Mutating a minibinder against a Limimaricola exonuclease domain-containing protein

The target, an exonuclease domain-containing protein from Limimaricola: MTNDYTNDLVFLDFEASSLAPDSWPVEIGLSWLTDTGEIESHARLIRRHPNWSMEAWSTQSEDLHSISYQVLETEGVEAANAAKWFLSNTRGRRIGSDAPEFEMKWLRRLLETSFDASAVDREIARVQDFYALIEPMLSEQSLDTFFERLARLPAPHRAGPDSSRYAKALKAAFDRR

The starting binder, 63 residues long: SKHVLYYAKRFAKKLPPELREEMLRFASENAAKIAKFGRIVVDEANVSPKVKEVLREMVKHVR

Predicted structure:
Amino acid sequence: MTNDYTNDLVFLDFEASSLAPDSWPVEIGLSWLTDTGEIESHARLIRRHPNWSMEAWSTQSEDLHSISYQVLETEGVEAANAAKWFLSNTRGRRIGSDAPEFEMKWLRRLLETSFDASAVDREIARVQDFYALIEPMLSEQSLDTFFERLARLPAPHRAGPDSSRYAKALKAAFDRR
Amino acid sequence: SKHVLYYAKRFAKKLPPELREEMLRFASENAAKIAKFGRIVVDEANVSPKVKEVLREMVKHVR
């Protein structure tokens, strides 16, 4: 009998230009556990939008994620395309974040390049702490399995692999059910 | 960022009892920043040296 992994969760992660209040998104990652147990992991580098200040670019953050500004300019997608991609891949699903206040801020920066304030407010309100989303789905034992697995998965500070860690940990927790 | 507190509670056991509240308070006040910026936040922390050492170990598992 095949395990049923049915869930509606998408794990969202950003890499950002800095710790600063006016920081902006550099990379967006979306990962999820499919109902058949596969891990989907997808990411987009985001070209700097003209409204986003280079004063909010820090070398400390660049040292963390290893994405140079030149790579963003040459390989990044337009903010509008990243915004559409986000909406398409998250429609009808719950969105988990390791730090909602940061993901909400960077998601706002991304979406406001293409959408009005009311639409942006509606979308960023969808972002929740992933712990609050997984906790009611799991026993205490399965939740311990989640965090034990998460602790062993590498976090290279890139939005795709970083977000996929949560989906992989969720699979391990479900396998313990 | 609640997962940061999950790990902080477990790593605090590596500290003498008198330092555990310092670690837990720092983690609680900075959980979101730790989740996103890990070692940058800890390296700049104004906490006792033993607390900083355990926080540095902890952030390897958070992110």

The binder's first helix lies against target Tyr131 and Phe147. Its second meets target Leu19, Phe102 and Trp106, beside an acidic cluster of Asp13, Asp98 and Glu103. Its third touches target Gln60 and Leu64, and its tail reaches target His157.

All structures and outcomes here are computed predictions, not laboratory measurements. Each mutant is made from, and compared with, the current lead, meaning the best binder design so far.

Q: Does K2R compromise recognition of the target?

A: No, predicted recognition is about the same. Arginine keeps the packing on target Tyr131 and trades a backbone hydrogen bond to target Asp129 for a salt bridge with Glu135, apparently an even exchange. The starting design stays.

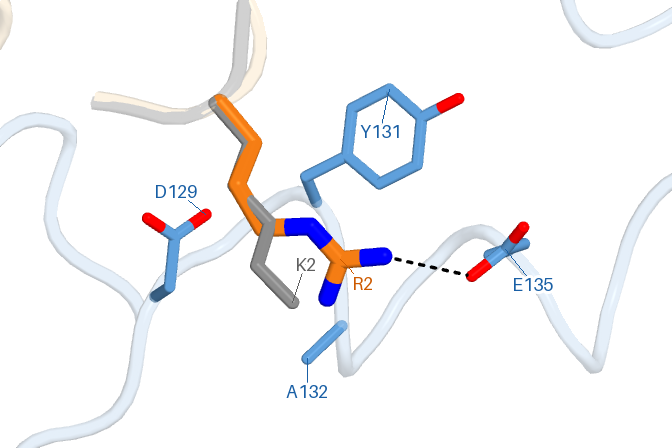
K2R near target Tyr131 and Glu135, with the old side chain gray, the new orange and target residues blue. Each close-up shows one of several predicted models, with close polar atoms joined by dashes; only those that persist from model to model count as bonds in the text.

Q: Do K36E, I40L, E44P and R63E make this a better binder?

A: No, a far worse one is predicted, with no reliable placement on the target. In the current lead, Lys36 and Arg63 form salt bridges with acidic target residues, which would probably repel glutamates. Proline may also disrupt the third helix, but the four effects cannot be separated.

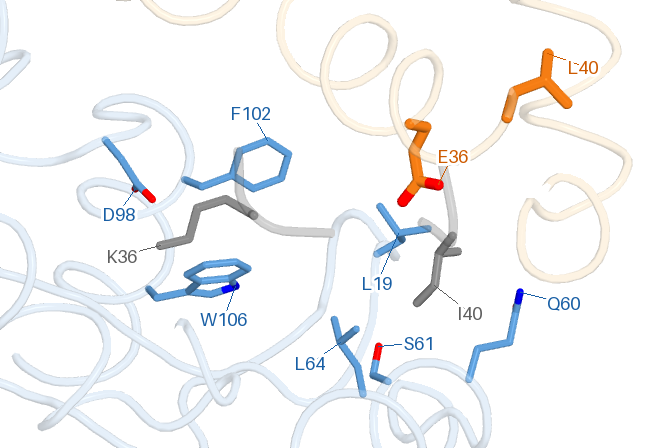
K36E and I40L overlaid on the earlier pose, near target Leu64, Asp98 and Phe102.

Q: Are K33R, F37W, E44D and R63F deleterious to binding?

A: No, they are predicted to be advantageous, and this mutant becomes the current lead. Binder residue 37 leaves target Phe102 and Trp106 for Gln60, Ser61 and Leu64. Binder Phe63 gives up arginine's salt bridges and makes a backbone hydrogen bond to target His157. Binder Arg33 still rests on target Phe102, while binder Asp44 has no lasting contact. No single mutation can take the credit.

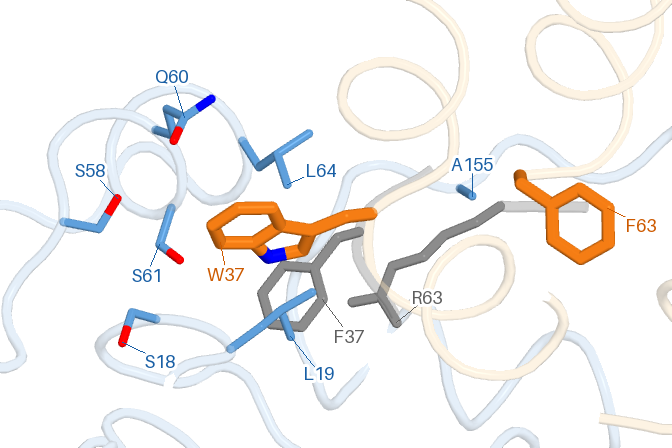
F37W and R63F with target Leu19, Gln60, Leu64 and Ala155.

Q: What's the likely effect of Y7H, R10M, A32I and I40A?

A: Likely a large loss in binding, with no dependable bound structure. Binder Ala32 sits against target Glu101 and Phe102, where isoleucine may be too bulky. Shrinking binder Tyr7 and Ile40 could also cost packing, whereas binder Arg10 only grazes target Asp144 to begin with.

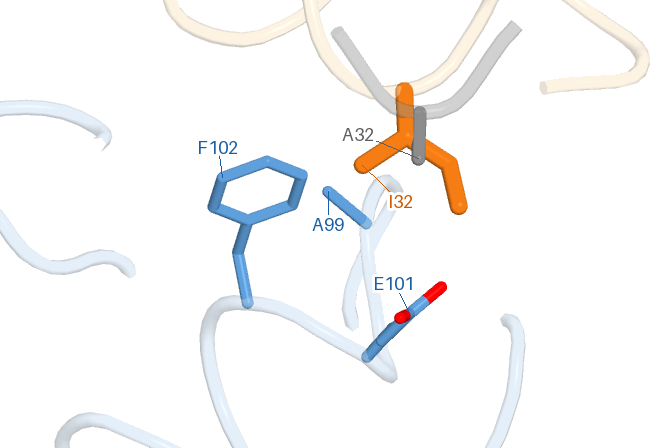
A32I beside target Ala99, Glu101 and Phe102.

Q: Should K2R, on this lead, go into affinity maturation?

A: No, it seems to undermine predicted binding. Arginine again swaps target Asp129 for Glu135, but now binder Ala35 and Ile40 lose their packing on target Asp98 and Leu64, respectively. New contacts from binder His3 and Tyr7 apparently fail to compensate. A mutation's effect can depend on its background.

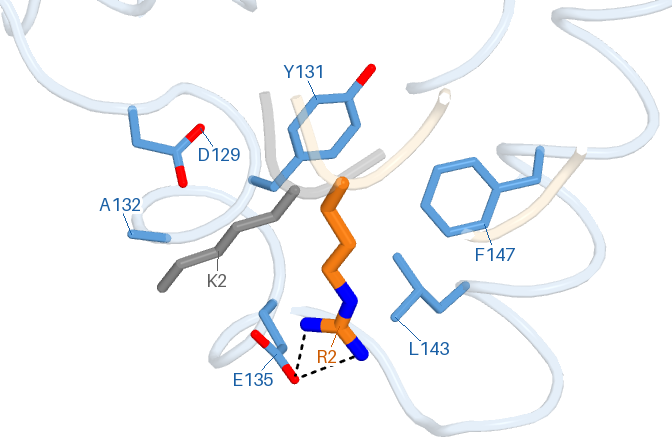
K2R among target Asp129, Tyr131 and Glu135.

Q: Compared with the current lead, does Y6W improve binding?

A: Yes, modelled binding improves, and Y6W is carried forward. Tyrosine hydrogen-bonds to target Asp144 and touches Phe147, while tryptophan lies against both and also reaches target Tyr131. The broader ring probably repays the lost hydrogen bond by covering more aromatic surface.

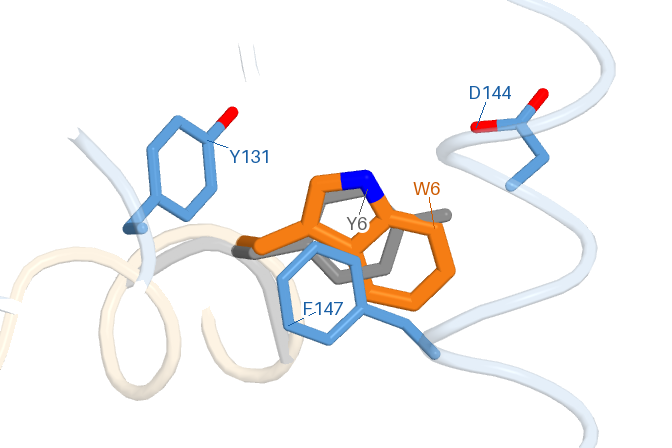
Y6W beside target Tyr131, Asp144 and Phe147.

Q: Do A35H and K36H compromise recognition?

A: Yes, predicted recognition is severely compromised, and no convincing pose emerges. Binder Lys36 pairs with the target's acidic cluster, a job that the shorter, mostly uncharged histidine probably cannot do. Replacing binder Ala35 may also crowd target Asp98.

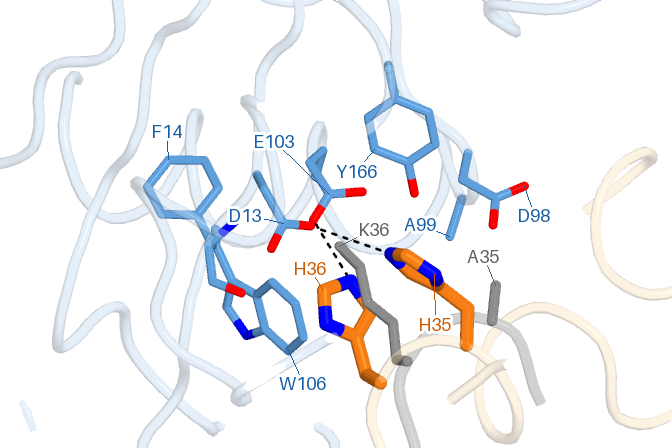
A35H and K36H near target Asp13, Asp98 and Glu103.

Q: Does Y7D make a better binder?

A: No, a worse one is predicted. Binder Tyr7 lies against target Phe147 and hydrogen-bonds to its backbone, whereas aspartate merely brushes target Ala151. Neighboring contacts rearrange too. A short, charged side chain seems ill suited to this nonpolar patch.

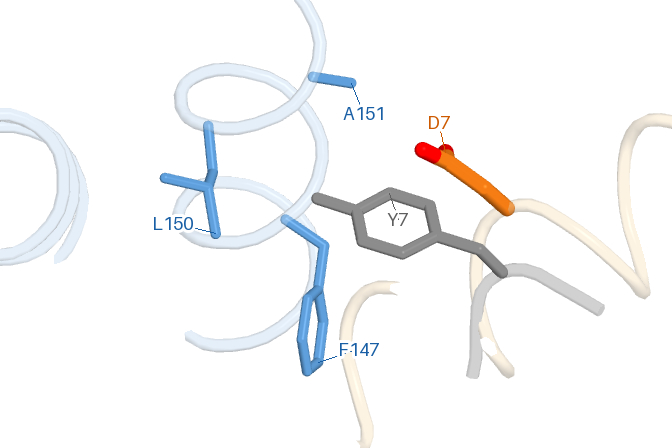
Y7D beside target Phe147, Leu150 and Ala151.

Q: Are A35M and F63W deleterious to binding?

A: Yes, strongly deleterious in the prediction. Binder residue 35 still touches target Asp98, and binder residue 63 still only skims the surface. Binder Ser1 loses its hydrogen bond to the backbone of target Asp98, perhaps through crowding, but the contacts hardly explain so large a drop.

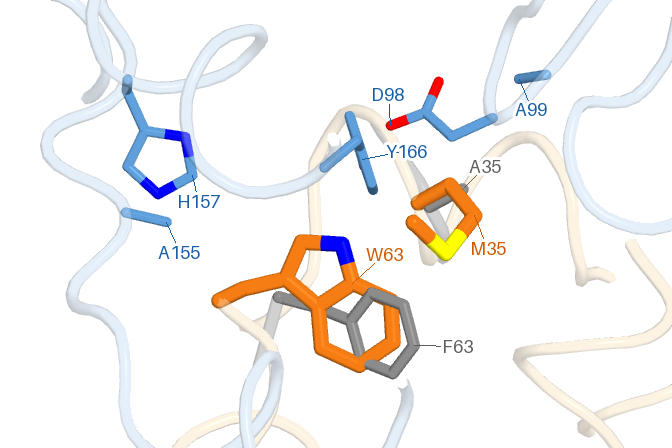
A35M and F63W with target Asp98, Ala155 and His157.

Q: What's the likely effect of F63I?

A: Likely a loss in binding. Both side chains touch the target only lightly, but binder Val62 loses its backbone hydrogen bond to target Arg165. Isoleucine, branched close to the backbone, may shift the tail.

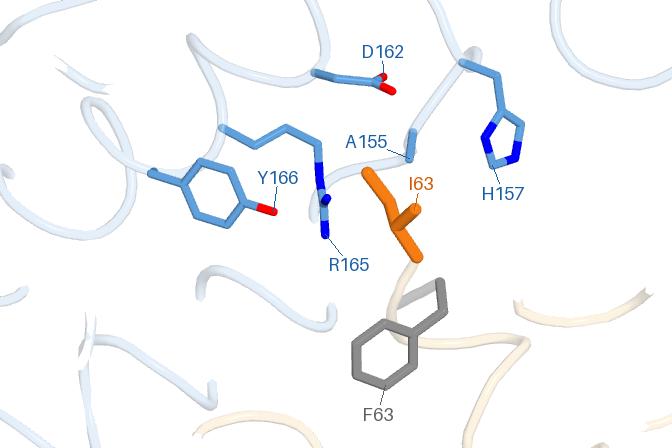
F63I near target Ala155, His157 and Arg165.

Q: Should W6V, R33K, A35L and H61N go into affinity maturation?

A: No, they seem to undermine predicted binding badly. Binder Val6 keeps target Phe147 but loses Tyr131 and Asp144, and binder Arg10 loses a salt bridge to that same aspartate. Binder Leu35 adds contact with target Ala99, while binder positions 33 and 61 keep their partners. Losing the large ring is a plausible cause, though it is not isolated.

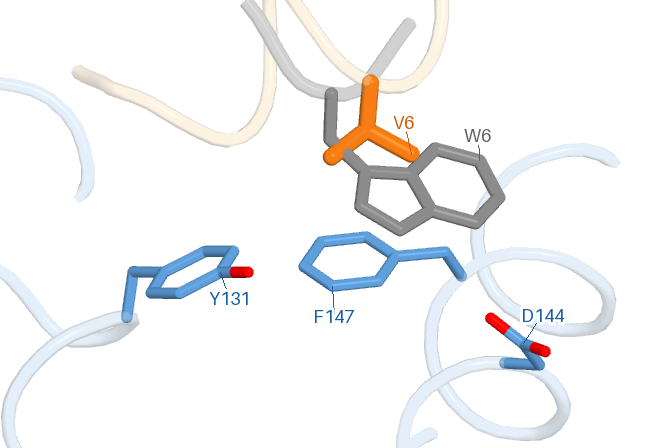
W6V beside target Tyr131, Asp144 and Phe147.

Q: Against the current lead, do A32I and I40V improve binding?

A: No, computed binding declines sharply. Binder residue 32 still meets target Glu101 and Phe102, and binder residue 40 still meets target Gln60. Only the hydrogen bond from binder Ser1 to the target's Asp98 backbone disappears, which explains little. Both mutants containing A32I fare badly, but both also shorten binder Ile40.

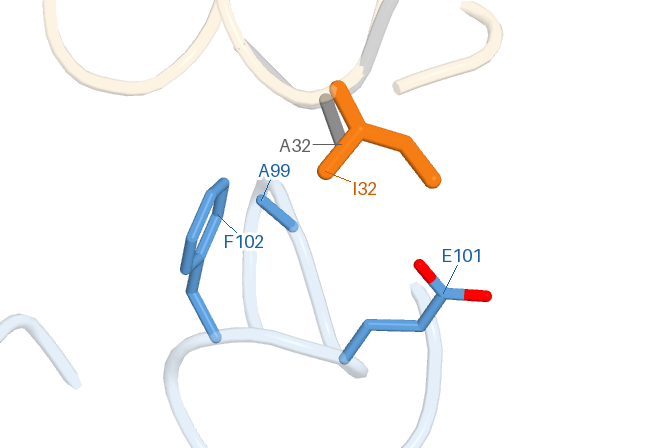
A32I with target Ala99, Glu101 and Phe102.

Q: Do H3F and W37F compromise recognition?

A: No, predicted recognition improves, and both enter the current lead. Binder residue 3 keeps target Phe147 and exchanges Asp98 and Phe130 for Leu150 and Ala151, a nonpolar patch that should suit phenylalanine. Binder Phe37 returns to target Phe102 and Trp106. Either mutation, or both, may supply the gain.

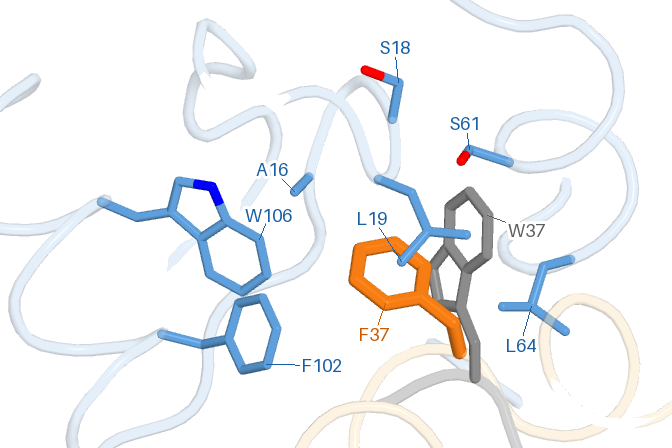
W37F among target Leu19, Phe102 and Trp106.

Q: Do K2R, R33K, V62I and F63R make a better binder?

A: No, a worse one is predicted. Binder Arg63 regains salt bridges with target Asp13, Glu15 and Asp162, and binder positions 2 and 33 add packing. However, binder residue 62 trades packing on target Ala151 for a backbone hydrogen bond to Arg165, and binder His61 loses its backbone bond to target Ala155. The contacts leave the decline largely unexplained.

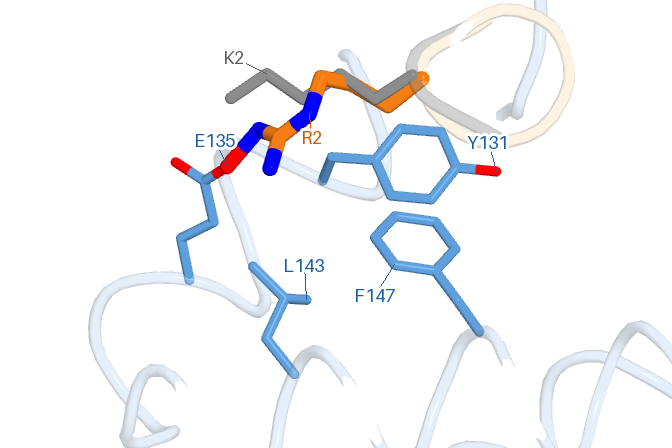
K2R near target Tyr131, Glu135 and Phe147.

Q: Are S1T and K36R deleterious to binding?

A: Yes, they are predicted to be deleterious. Binder Thr1 lacks serine's hydrogen bond to target Asp98. Binder Arg36 keeps the salt bridges with target Asp13 and Glu103, but hydrogen-bonds to Ser97 instead of the Phe14 backbone. With charge preserved, geometry at either position may be responsible.

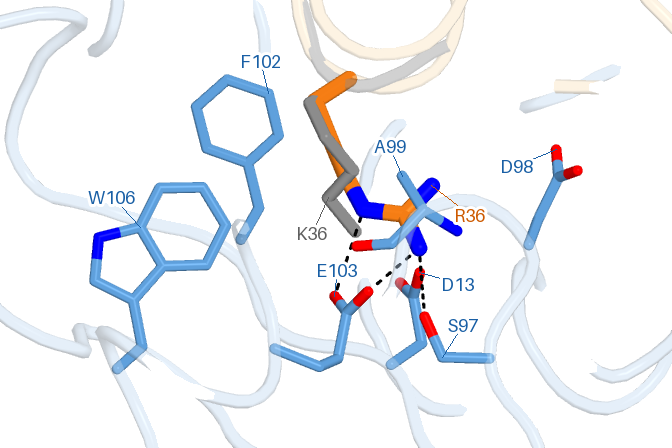
K36R among target Asp13, Ser97 and Glu103.

Q: What's the likely effect of K36H alone?

A: Likely a large loss in binding. Histidine still touches target Phe102 and Trp106 and hydrogen-bonds to Glu103, but lysine's salt bridges and its bond to the target's Phe14 backbone vanish. Binder Arg39 also lets go of target Asp63 and Leu64. Lysine's charge and reach appear central to this interface.

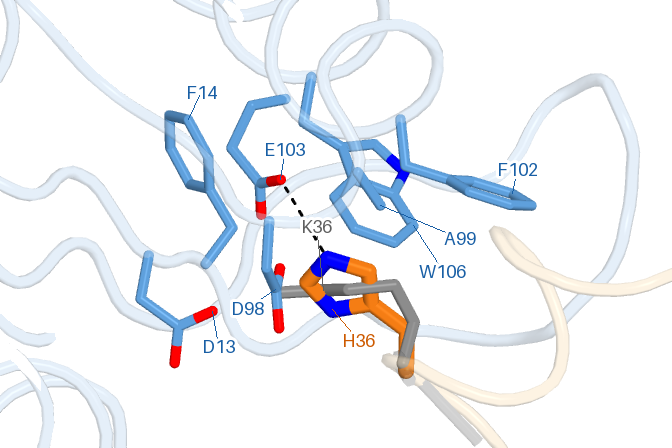
K36H among target Asp13, Phe102, Glu103 and Trp106.

The best design overall carries H3F, Y6W, K33R, E44D and R63F, with position 37 back at phenylalanine. It is predicted to bind far better than the start, through a confidently modelled interface.

Its sequence: SKFVLWYAKRFAKKLPPELREEMLRFASENAARIAKFGRIVVDDANVSPKVKEVLREMVKHVF

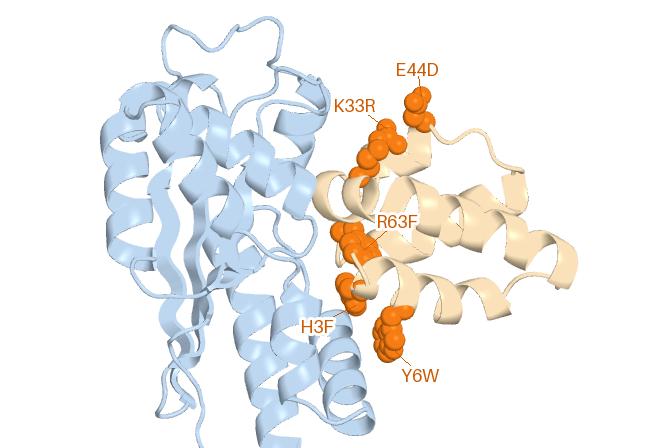
The final complex, with the target pale blue, the binder pale orange and side chains that differ from the start as orange spheres.

For this target, the predictions favor lysine at binder position 36, reaching past target Phe102 and Trp106 to Asp13 and Glu103, with binder Phe37 packed alongside. They also favor an aromatic face of binder Phe3, Trp6 and Tyr7 over the target helix bearing Phe147 and Ala151. Single mutations support positions 6, 7 and 36, and phenylalanine over isoleucine at 63. Combined mutations suggest, less firmly, keeping binder Ser1 and Ile40 and the small alanines at 32 and 35.

The predictions argue against removing the positive charge at binder position 36, shrinking the rings at 6 or 7, or adding bulk at 32 or 35. Arginine at position 2 shows no benefit, and extra salt bridges from the tail do not guarantee better predicted binding.